Fitting a minibinder to a strand edge on poly(ADP-ribose) polymerase

The chemical problem at this site is to satisfy two kinds of surface at once. A β-strand edge offers backbone groups that need hydrogen-bond partners, while on either side lie aromatic and aliphatic side chains mixed with polar ones. The target is a eumetazoan poly(ADP-ribose) polymerase, possibly just one domain of it, and the binder has 72 residues. Every structure and binding outcome here is computed, and none has been measured.

Target sequence: MDAKNGHEGNEKQLFHGTEASSIPHLNSNGFNRSYAGKNATHYGKGTYFAVDASYSADDTYSRPDADGKKYMYYVRVLTGNYTMGNQSLIVPPPRNPQNPTDLYDTVTDHEKRPSLFVVFYDNQAYPEYLITFRR

Starting binder: MLRFRGVKYRFIGNYNPSDMKTAEKILRRIAKMFAEQLEEASEVEIEYLDPEELAKNYKRYKKFAKRFLKKQ

Predicted complex (target, then binder):
Amino acid sequence: MDAKNGHEGNEKQLFHGTEASSIPHLNSNGFNRSYAGKNATHYGKGTYFAVDASYSADDTYSRPDADGKKYMYYVRVLTGNYTMGNQSLIVPPPRNPQNPTDLYDTVTDHEKRPSLFVVFYDNQAYPEYLITFRR
Amino acid sequence: MLRFRGVKYRFIGNYNPSDMKTAEKILRRIAKMFAEQLEEASEVEIEYLDPEELAKNYKRYKKFAKRFLKKQ
């Protein structure tokens, strides 16, 4: 009866590729609204996090610096309840049309096997590890 | 330091010594994902971003997480 909200299903560790110039901002402020828009917008106008490192390692996201170094974060993300995204979203859609103030927490690219999650709110993701590498 | 399939992985940053098992698990998880998904990756460094040094961000995240979970 008194089922408690589990933390396991609501938090994931995901990847986020970035360029060197963004690192001071992300370390200081995290993934806030002023950072949003670095990624694609196909599933919504938020910050994109990938299940696979290979997605985040694309030079479009992990832009090589002058020395050829590439950067991505391994991030704690509060994915919560999620649904399919679309390119018009600036906030998650309602979970129930009859209760329009109760929104999903994130959106994704696939309902059953997500490979990407899109976050729309400040403080919904935390940059726990910074990964530096070459390719 | 870990070597996995010929690639060196370094873990750096401040963390509680009692969390060394957790750090090793993270290092091995990332190394496995990189080896499986990123051909030719090299010189991999994994830095733990200490919550005490990022205290505002960490506190805000934890506060949001509590409200978020209770929303369910």

In the starting model, the binder's third strand pairs with the target's edge from Glu128 to Arg134. Its first helix covers the target's Phe15, Tyr74, Ile131 and Phe133, and its second lies across the target's Leu78 and Tyr126. Each variant makes its substitutions in the running best, initially this starting binder, and is compared with it.

The Glu45Asp, Arg60Val variant is predicted to leave the binder about as able to bind. Position 45 pairs with the target's Thr132 through its backbone, which a shorter acid preserves, and Val60 in the second helix meets the target's Asn123 as arginine does. The binder's Glu43 loses its salt bridge to the target's Arg134 at no evident net cost. Neither substitution is kept.

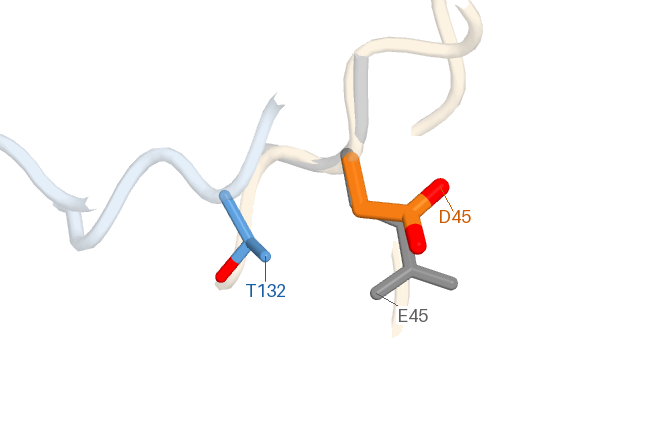
Glu45Asp beside the target's Thr132, with the old side chain gray, the new one orange and target residues blue, as in all close-ups. Throughout, dashed lines are the polar contacts of just the one model drawn; the discussion ignores those that don't recur across predictions.

Checked computationally, Glu40Ile, Val44Ala, Glu47Ala and Leu69Ala look like a downgrade. Positions 40 and 44 only graze the target either way, and Ala47 still pairs with the target's Leu130. However, Ala69 gives up the target's His7, and the binder's Leu49 loses its backbone bond to the target's Glu128. Alanine favors strands poorly, so two of them may loosen the pairing.

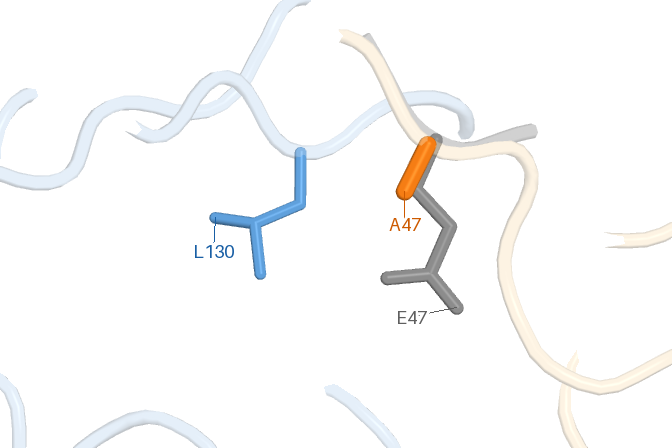
Glu47Ala beside the target's Leu130.

For Leu38Tyr with Glu43Ser, we'd expect binding on par with the running best's. In the loop after the first helix, Tyr38 keeps the target's Ala57 and trades Ala53 and Ser54 for Phe133. Ser43 replaces the salt bridge to the target's Arg134 with a backbone hydrogen bond. These exchanges seem to balance, and neither is retained.

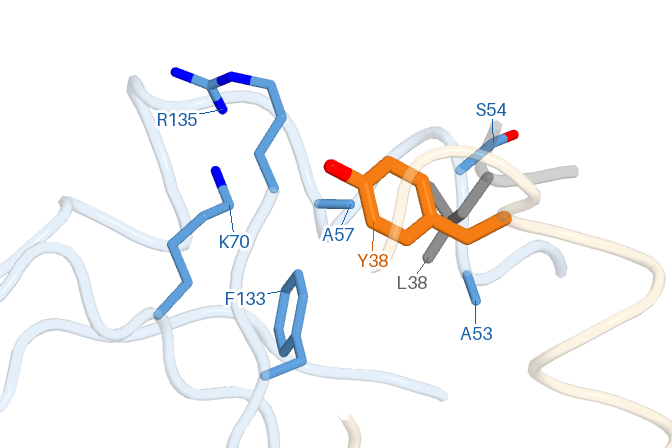
Leu38Tyr among the target's Ala53, Ser54, Ala57 and Phe133.

The Met33Trp, Gln37Asn, Val44Lys, Ala65His form is modelled as gripping far less tightly, and it cannot be placed reliably on the target. In the running best, Met33 rests on the target's Phe15, Gln37 bonds to the backbone of its Ala53 and Ser54, and Ala65 faces its Leu78. The larger rings could crowd, or asparagine fall short, but without a trustworthy structure these are guesses.

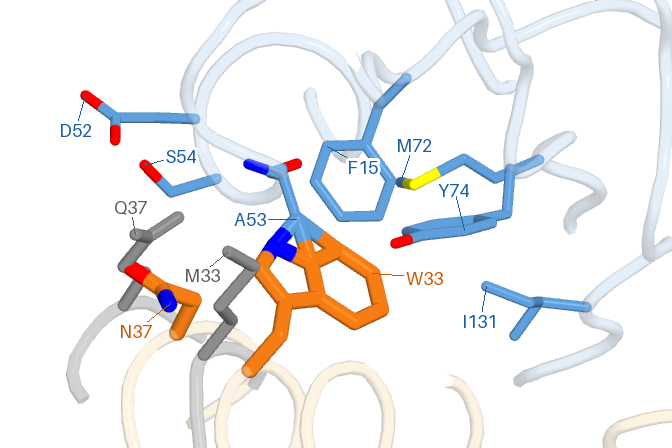
Met33Trp and Gln37Asn with the target's Phe15, Asp52, Ala53 and Ser54.

One would expect the Gln37Arg, Ser42Lys, Asn57Gln, Tyr61Phe variant to bind about as tightly as the running best. Arg37 gives up its hydrogen bonds and approaches the like-charged Lys70 of the target, while Lys42 lets go of the target's Arg134. In the second helix, Gln57 newly reaches the target's Gly30 and Pro127, and Phe61 keeps the ring contacts while losing a hydrogen bond to the target's Glu11. Gains may offset losses; the running best stands.

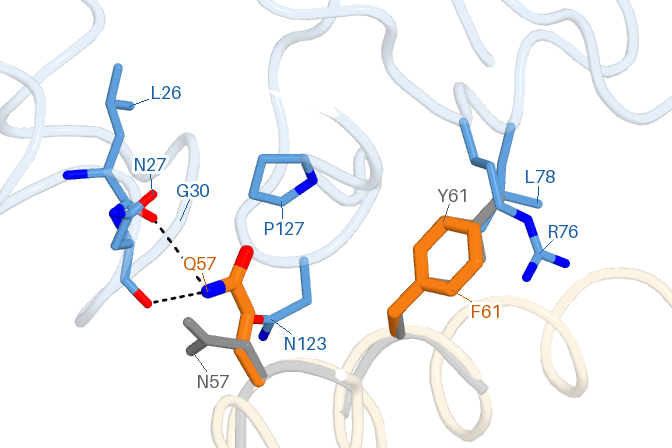
Tyr61Phe and Asn57Gln near the target's Asn27, Gly30, Arg76, Leu78 and Pro127.

The predicted effect of Val44Leu with Tyr48Trp on binding is negative. Both lie in the pairing strand. Leu44 settles against the target's Phe133, but Trp48 touches only the target's Tyr129, where tyrosine also meets Glu128. The larger indole may fit less well, or the strand may miss its β-branched valine.

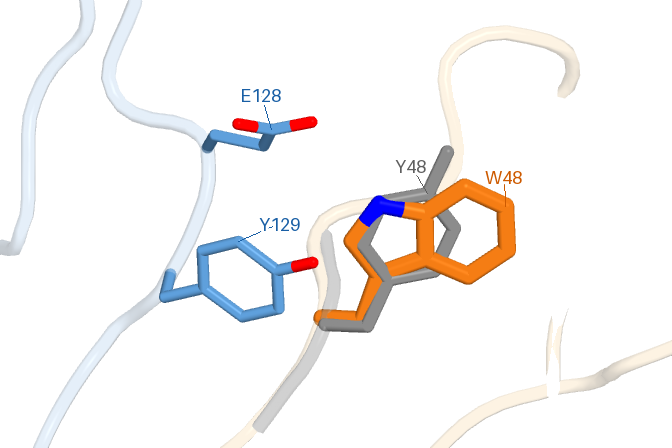
Tyr48Trp with the target's Glu128 and Tyr129.

The Ile46Val, Asp50Asn, Phe64His, Phe68Trp variant is thought to leave binding much as it is. In the strand, Val46 keeps the target's Tyr129 but loses Ile131, and position 50 contributes little either way. In the second helix, His64 loses the target's Tyr121 and Gln124, while Trp68 adds its Thr79. The bigger ring may compensate for coverage lost elsewhere, but nothing is carried forward.

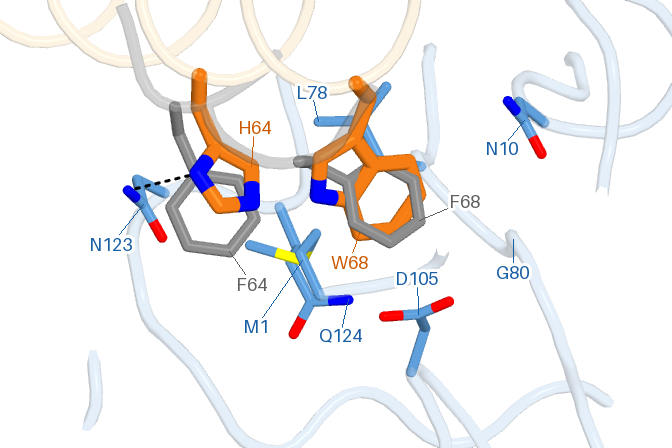
Phe68Trp and Phe64His near the target's Asn10, Leu78, Asp105 and Asn123.

On modelling, Glu47Gln with Leu54Tyr looks like an upgrade, and the pair enters the running best. Gln47 keeps the backbone bond to the target's Leu130, and Tyr54, in the loop before the second helix, meets the target's Asn27 as leucine does. A ring could cover that amide more broadly, but the nearly unchanged contacts do not explain the gain.

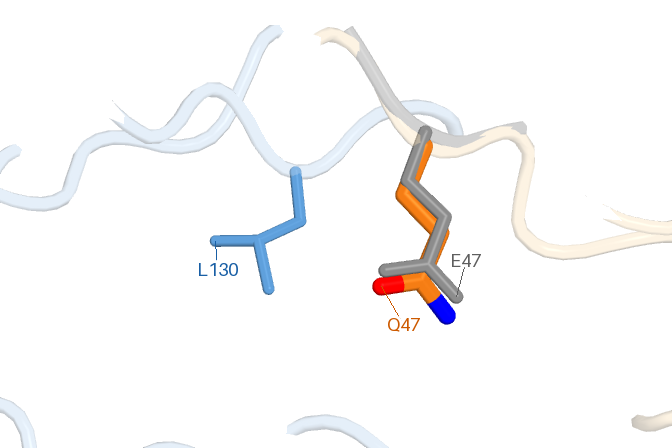
Glu47Gln beside the target's Leu130.

With Gln47Glu and Lys71Leu, we'd expect weaker binding than the running best's. The backbone pairing at 47 survives. Near the end of the second helix, Lys71 forms a salt bridge with the target's Asp105, despite the nearby Arg95, whereas leucine finds no lasting partner. That lost charge pair is a plausible cause, though the restored glutamate may also contribute.

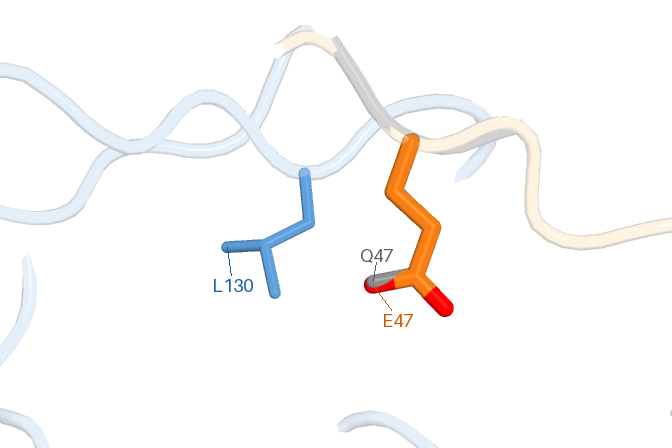
Gln47Glu beside the target's Leu130.

The Ala41Trp, Val44Ile, Ile46Thr, Asn57Thr form is predicted to grip less tightly. Trp41 spreads from its loop over the target's Lys70, Phe133, Arg134 and Arg135, and Ile44 remains peripheral. Thr46 loses the target's Ile131, while Thr57 keeps its hydrogen bonds but loses the target's Asn29. A hydroxyl at the hydrophobic position 46 may cost more than the tryptophan adds.

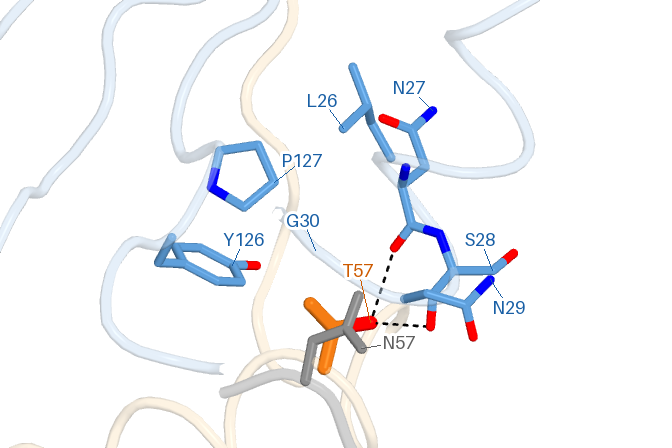
Asn57Thr near the target's Asn27, Ser28, Asn29 and Tyr126.

One would expect Gln47Gly with Leu49Ile to bind more weakly than the running best. Both positions keep their backbone bonds, and Ile49, just past the strand, exchanges side-chain contact with the target's Asn27 for Glu128. Glycine's flexibility could make the strand costlier to order, a penalty that intact hydrogen bonds would not reveal.

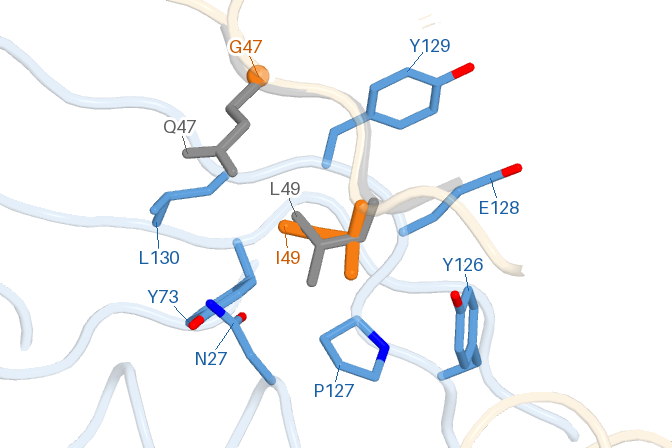
Leu49Ile and Gln47Gly along the target's Tyr126 to Leu130, with its Asn27.

The computed effect of Arg29Gln, Phe34Ala, Gln47Ser and Phe64Trp is negative. In the first helix, Phe34 fills a hydrophobic patch formed by the target's Ala53, Met72, Ile131 and Phe133, and alanine reaches none of it. Gln29 drops the hydrogen bond to the target's Gln13, Trp64 loses the target's Leu78 and Gln124, and Ser47 stays paired. The vacated patch is the most obvious suspect.

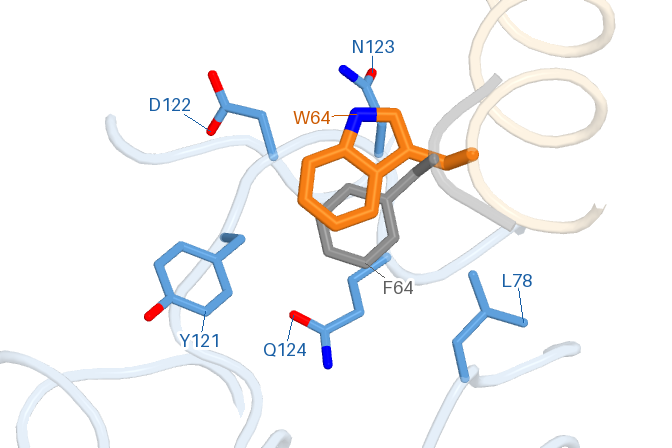
Phe64Trp near the target's Leu78, Tyr121, Asn123 and Gln124.

The Glu45Asp, Asn57Val, Tyr61Phe, Ala65Met variant is predicted to leave the binder better able to bind, and becomes the running best. Asp45 preserves the strand pairing. Val57 gives up bonds to the target's backbone but lies against its Ser28, Asn29 and Tyr126. Phe61 sheds the bond to the target's Glu11, and Met65 offers its Leu78 a longer side chain. The substitutions at 45 and 61 have each appeared in neutral variants, which hints that added hydrophobic surface at 57 or 65 matters.

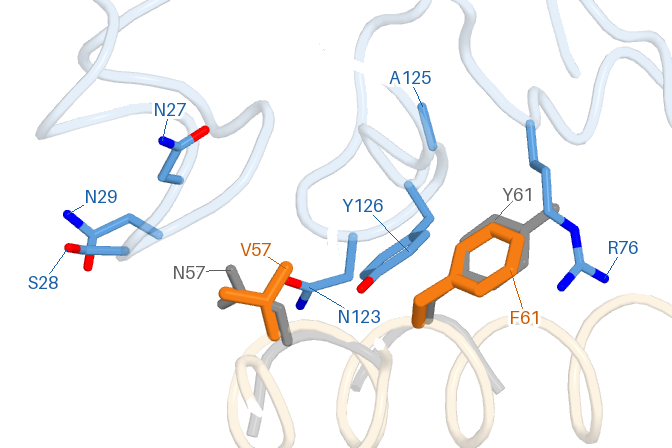
Tyr61Phe and Asn57Val near the target's Ser28, Asn29, Arg76 and Tyr126.

In the calculations, Met65Ala with Leu69Phe looks like a step down. Ala65 still touches the target's Leu78, while neither residue at 69 holds a consistent contact. This fits the idea that methionine covers the leucine better, although phenylalanine could be disturbing the binder's own helix.

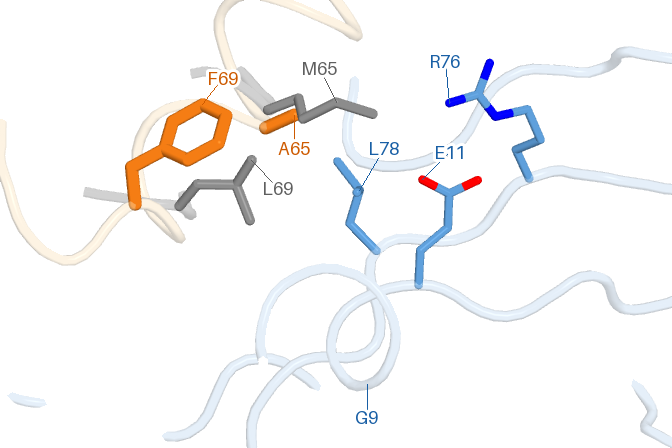
Leu69Phe and Met65Ala near the target's Glu11, Arg76 and Leu78.

For Ile30Trp, Asp45Met, Arg60His and Lys71Asp, we'd expect far weaker binding than the running best's, and no dependable complex emerges. Ile30 sits against the target's Phe15 and Ile131, where an indole may not fit, and Asp71 would put an acid where lysine pairs with the target's Asp105. The changes at 45 and 60, facing the target's Thr132 and Asn123, cannot be cleared either.

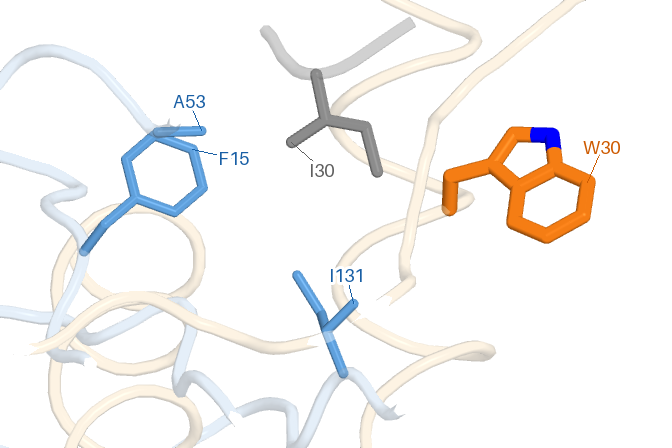
Ile30Trp laid onto the earlier design's pose, with the target's Phe15, Ala53 and Ile131.

The Arg29Glu, Met33Thr, Gln47Glu, Val57Leu form is modelled as gripping more tightly, and all four substitutions join the running best. Leu57 leaves the target's Ser28 but adds Gly30 and Pro127 to Asn29 and Tyr126, plausibly filling that corner better. Glu29 retains only a hydrogen bond to the target's Tyr74, and Thr33 moves from the target's Ala53, Ser54 and Ala57 to its Phe15. Glu47 pairs as before, so glutamate there is compatible with a gain, though no single change can be credited.

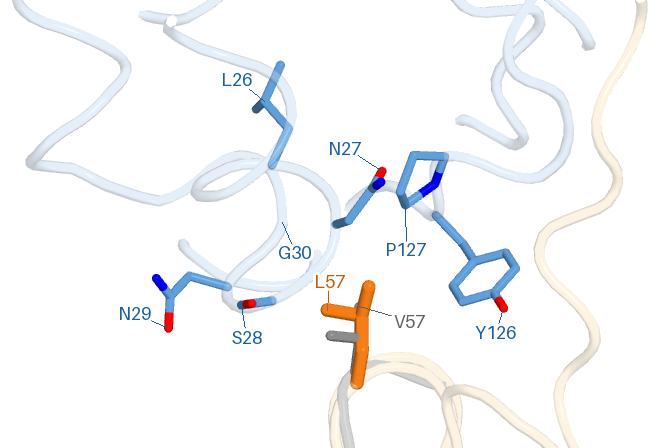
Val57Leu among the target's Asn29, Gly30, Tyr126 and Pro127.

One would expect the Phe34Trp, Ser42Asp, Tyr54Phe, Met65Gly variant to bind much more weakly than the running best. Trp34 gains the target's Ala57 but loses Ile131, suggesting a shifted fit. Asp42 loses the backbone bond to the target's Arg134, while Phe54 still meets its Asn27. Gly65 scarcely reaches the target's Leu78 and may also destabilize the helix, so several parts of the interface could suffer together.

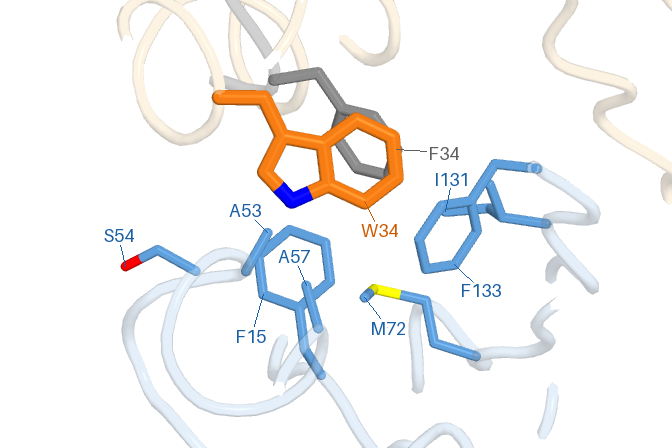
Phe34Trp among the target's Ala53, Ala57, Met72, Ile131 and Phe133.

The predicted effect of Leu69Phe with Lys71Leu is unfavorable. Both residues at 69 only brush the target's N-terminal region. Lys71 here merely skims the target's Asp102 and Leu103, and leucine loses even that. Such slight contacts explain little, though lysine may offer longer-range attraction to nearby acids.

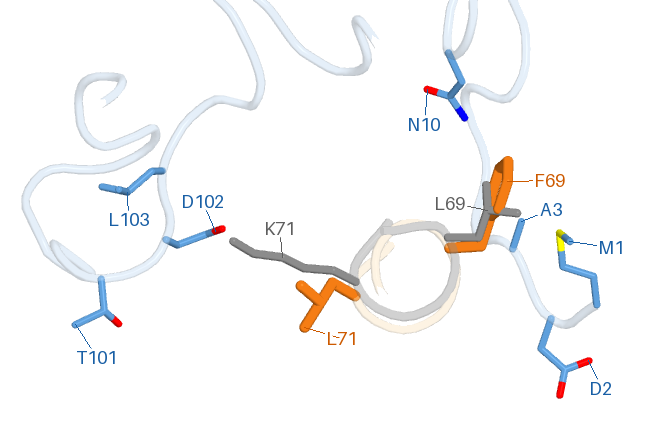
Leu69Phe and Lys71Leu near the target's Asp2, Asn10, Asp102 and Leu103.

The Thr33Ile, Ala41Asp, Leu57Tyr, Gln72Arg variant is thought to leave the binder far less able to bind. Ile33 adds the target's Ala53, Tyr57 keeps leucine's partners, and Asp41 loses a faint touch on the target's Arg134. The terminal Arg72 gains a salt bridge to the target's Asp105 but approaches its Arg95, and the binder's Glu29 loses its bond to the target's Tyr74. Crowding at 57 or charge repulsion is possible, but the contacts hardly account for so large a drop.

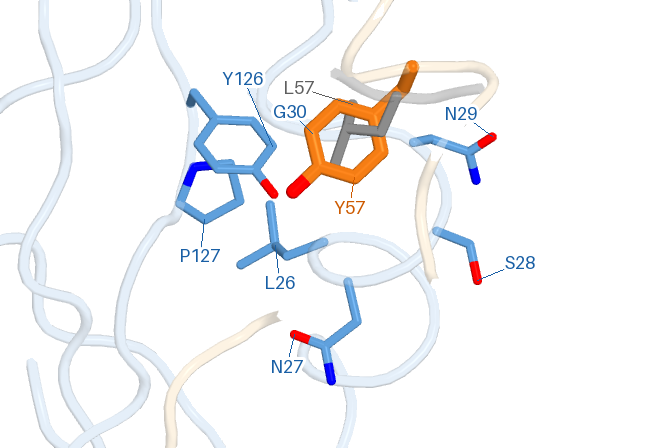
Leu57Tyr among the target's Asn29, Gly30, Tyr126 and Pro127.

The best design overall therefore carries Arg29Glu, Met33Thr, Glu45Asp, Leu54Tyr, Asn57Leu, Tyr61Phe and Ala65Met, with position 47 back at glutamate. It is predicted to bind far better than the start, through a confidently modelled interface.

Final binder: MLRFRGVKYRFIGNYNPSDMKTAEKILREIAKTFAEQLEEASEVDIEYLDPEEYAKLYKRFKKFMKRFLKKQ

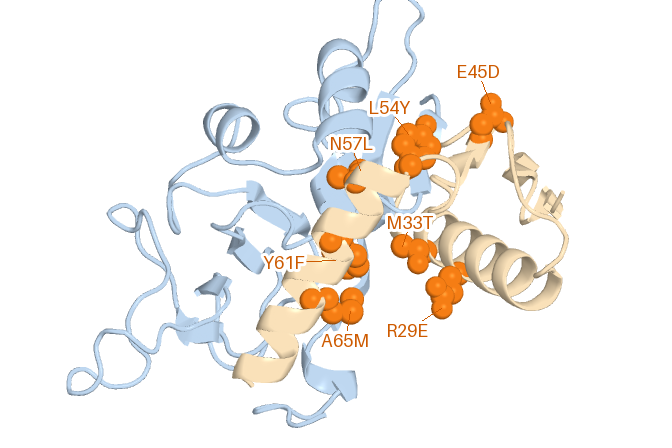
The final complex, with the target pale blue, the binder pale orange and side chains that differ from the start as orange spheres.

The predictions favor a binder that pairs with the target's strand edge and covers both flanks with well-sized hydrophobic groups. The backbones of binder residues 42, 45, 47 and 49 bond to the target's Arg134, Thr132, Leu130 and Glu128, while binder Ile46 and Tyr48 rest on its Tyr129. Position 45 accepts either acid and 47 takes glutamate or glutamine, whereas alanine, glycine and serine at 47 appear only in poorer variants.

On one flank, the models favor binder Ile30 and Phe34 over the patch around the target's Ile131, with Gln37 supplying hydrogen bonds at its rim. On the other, they favor Tyr54 against the target's Asn27, a medium aliphatic side chain at 57 against its Tyr126 and Pro127, and rings at 61, 64 and 68 with methionine at 65 around its Leu78.

Since substitutions always come in groups, the cautions are inferences. The predictions discourage tryptophan at binder positions 30, 33, 34 and 48, alanine at 34, tyrosine at 57, glycine in the pairing strand or second helix, phenylalanine at 69, and replacing Lys71. They seem to reward a close hydrophobic fit more than sheer bulk or extra side-chain hydrogen bonds.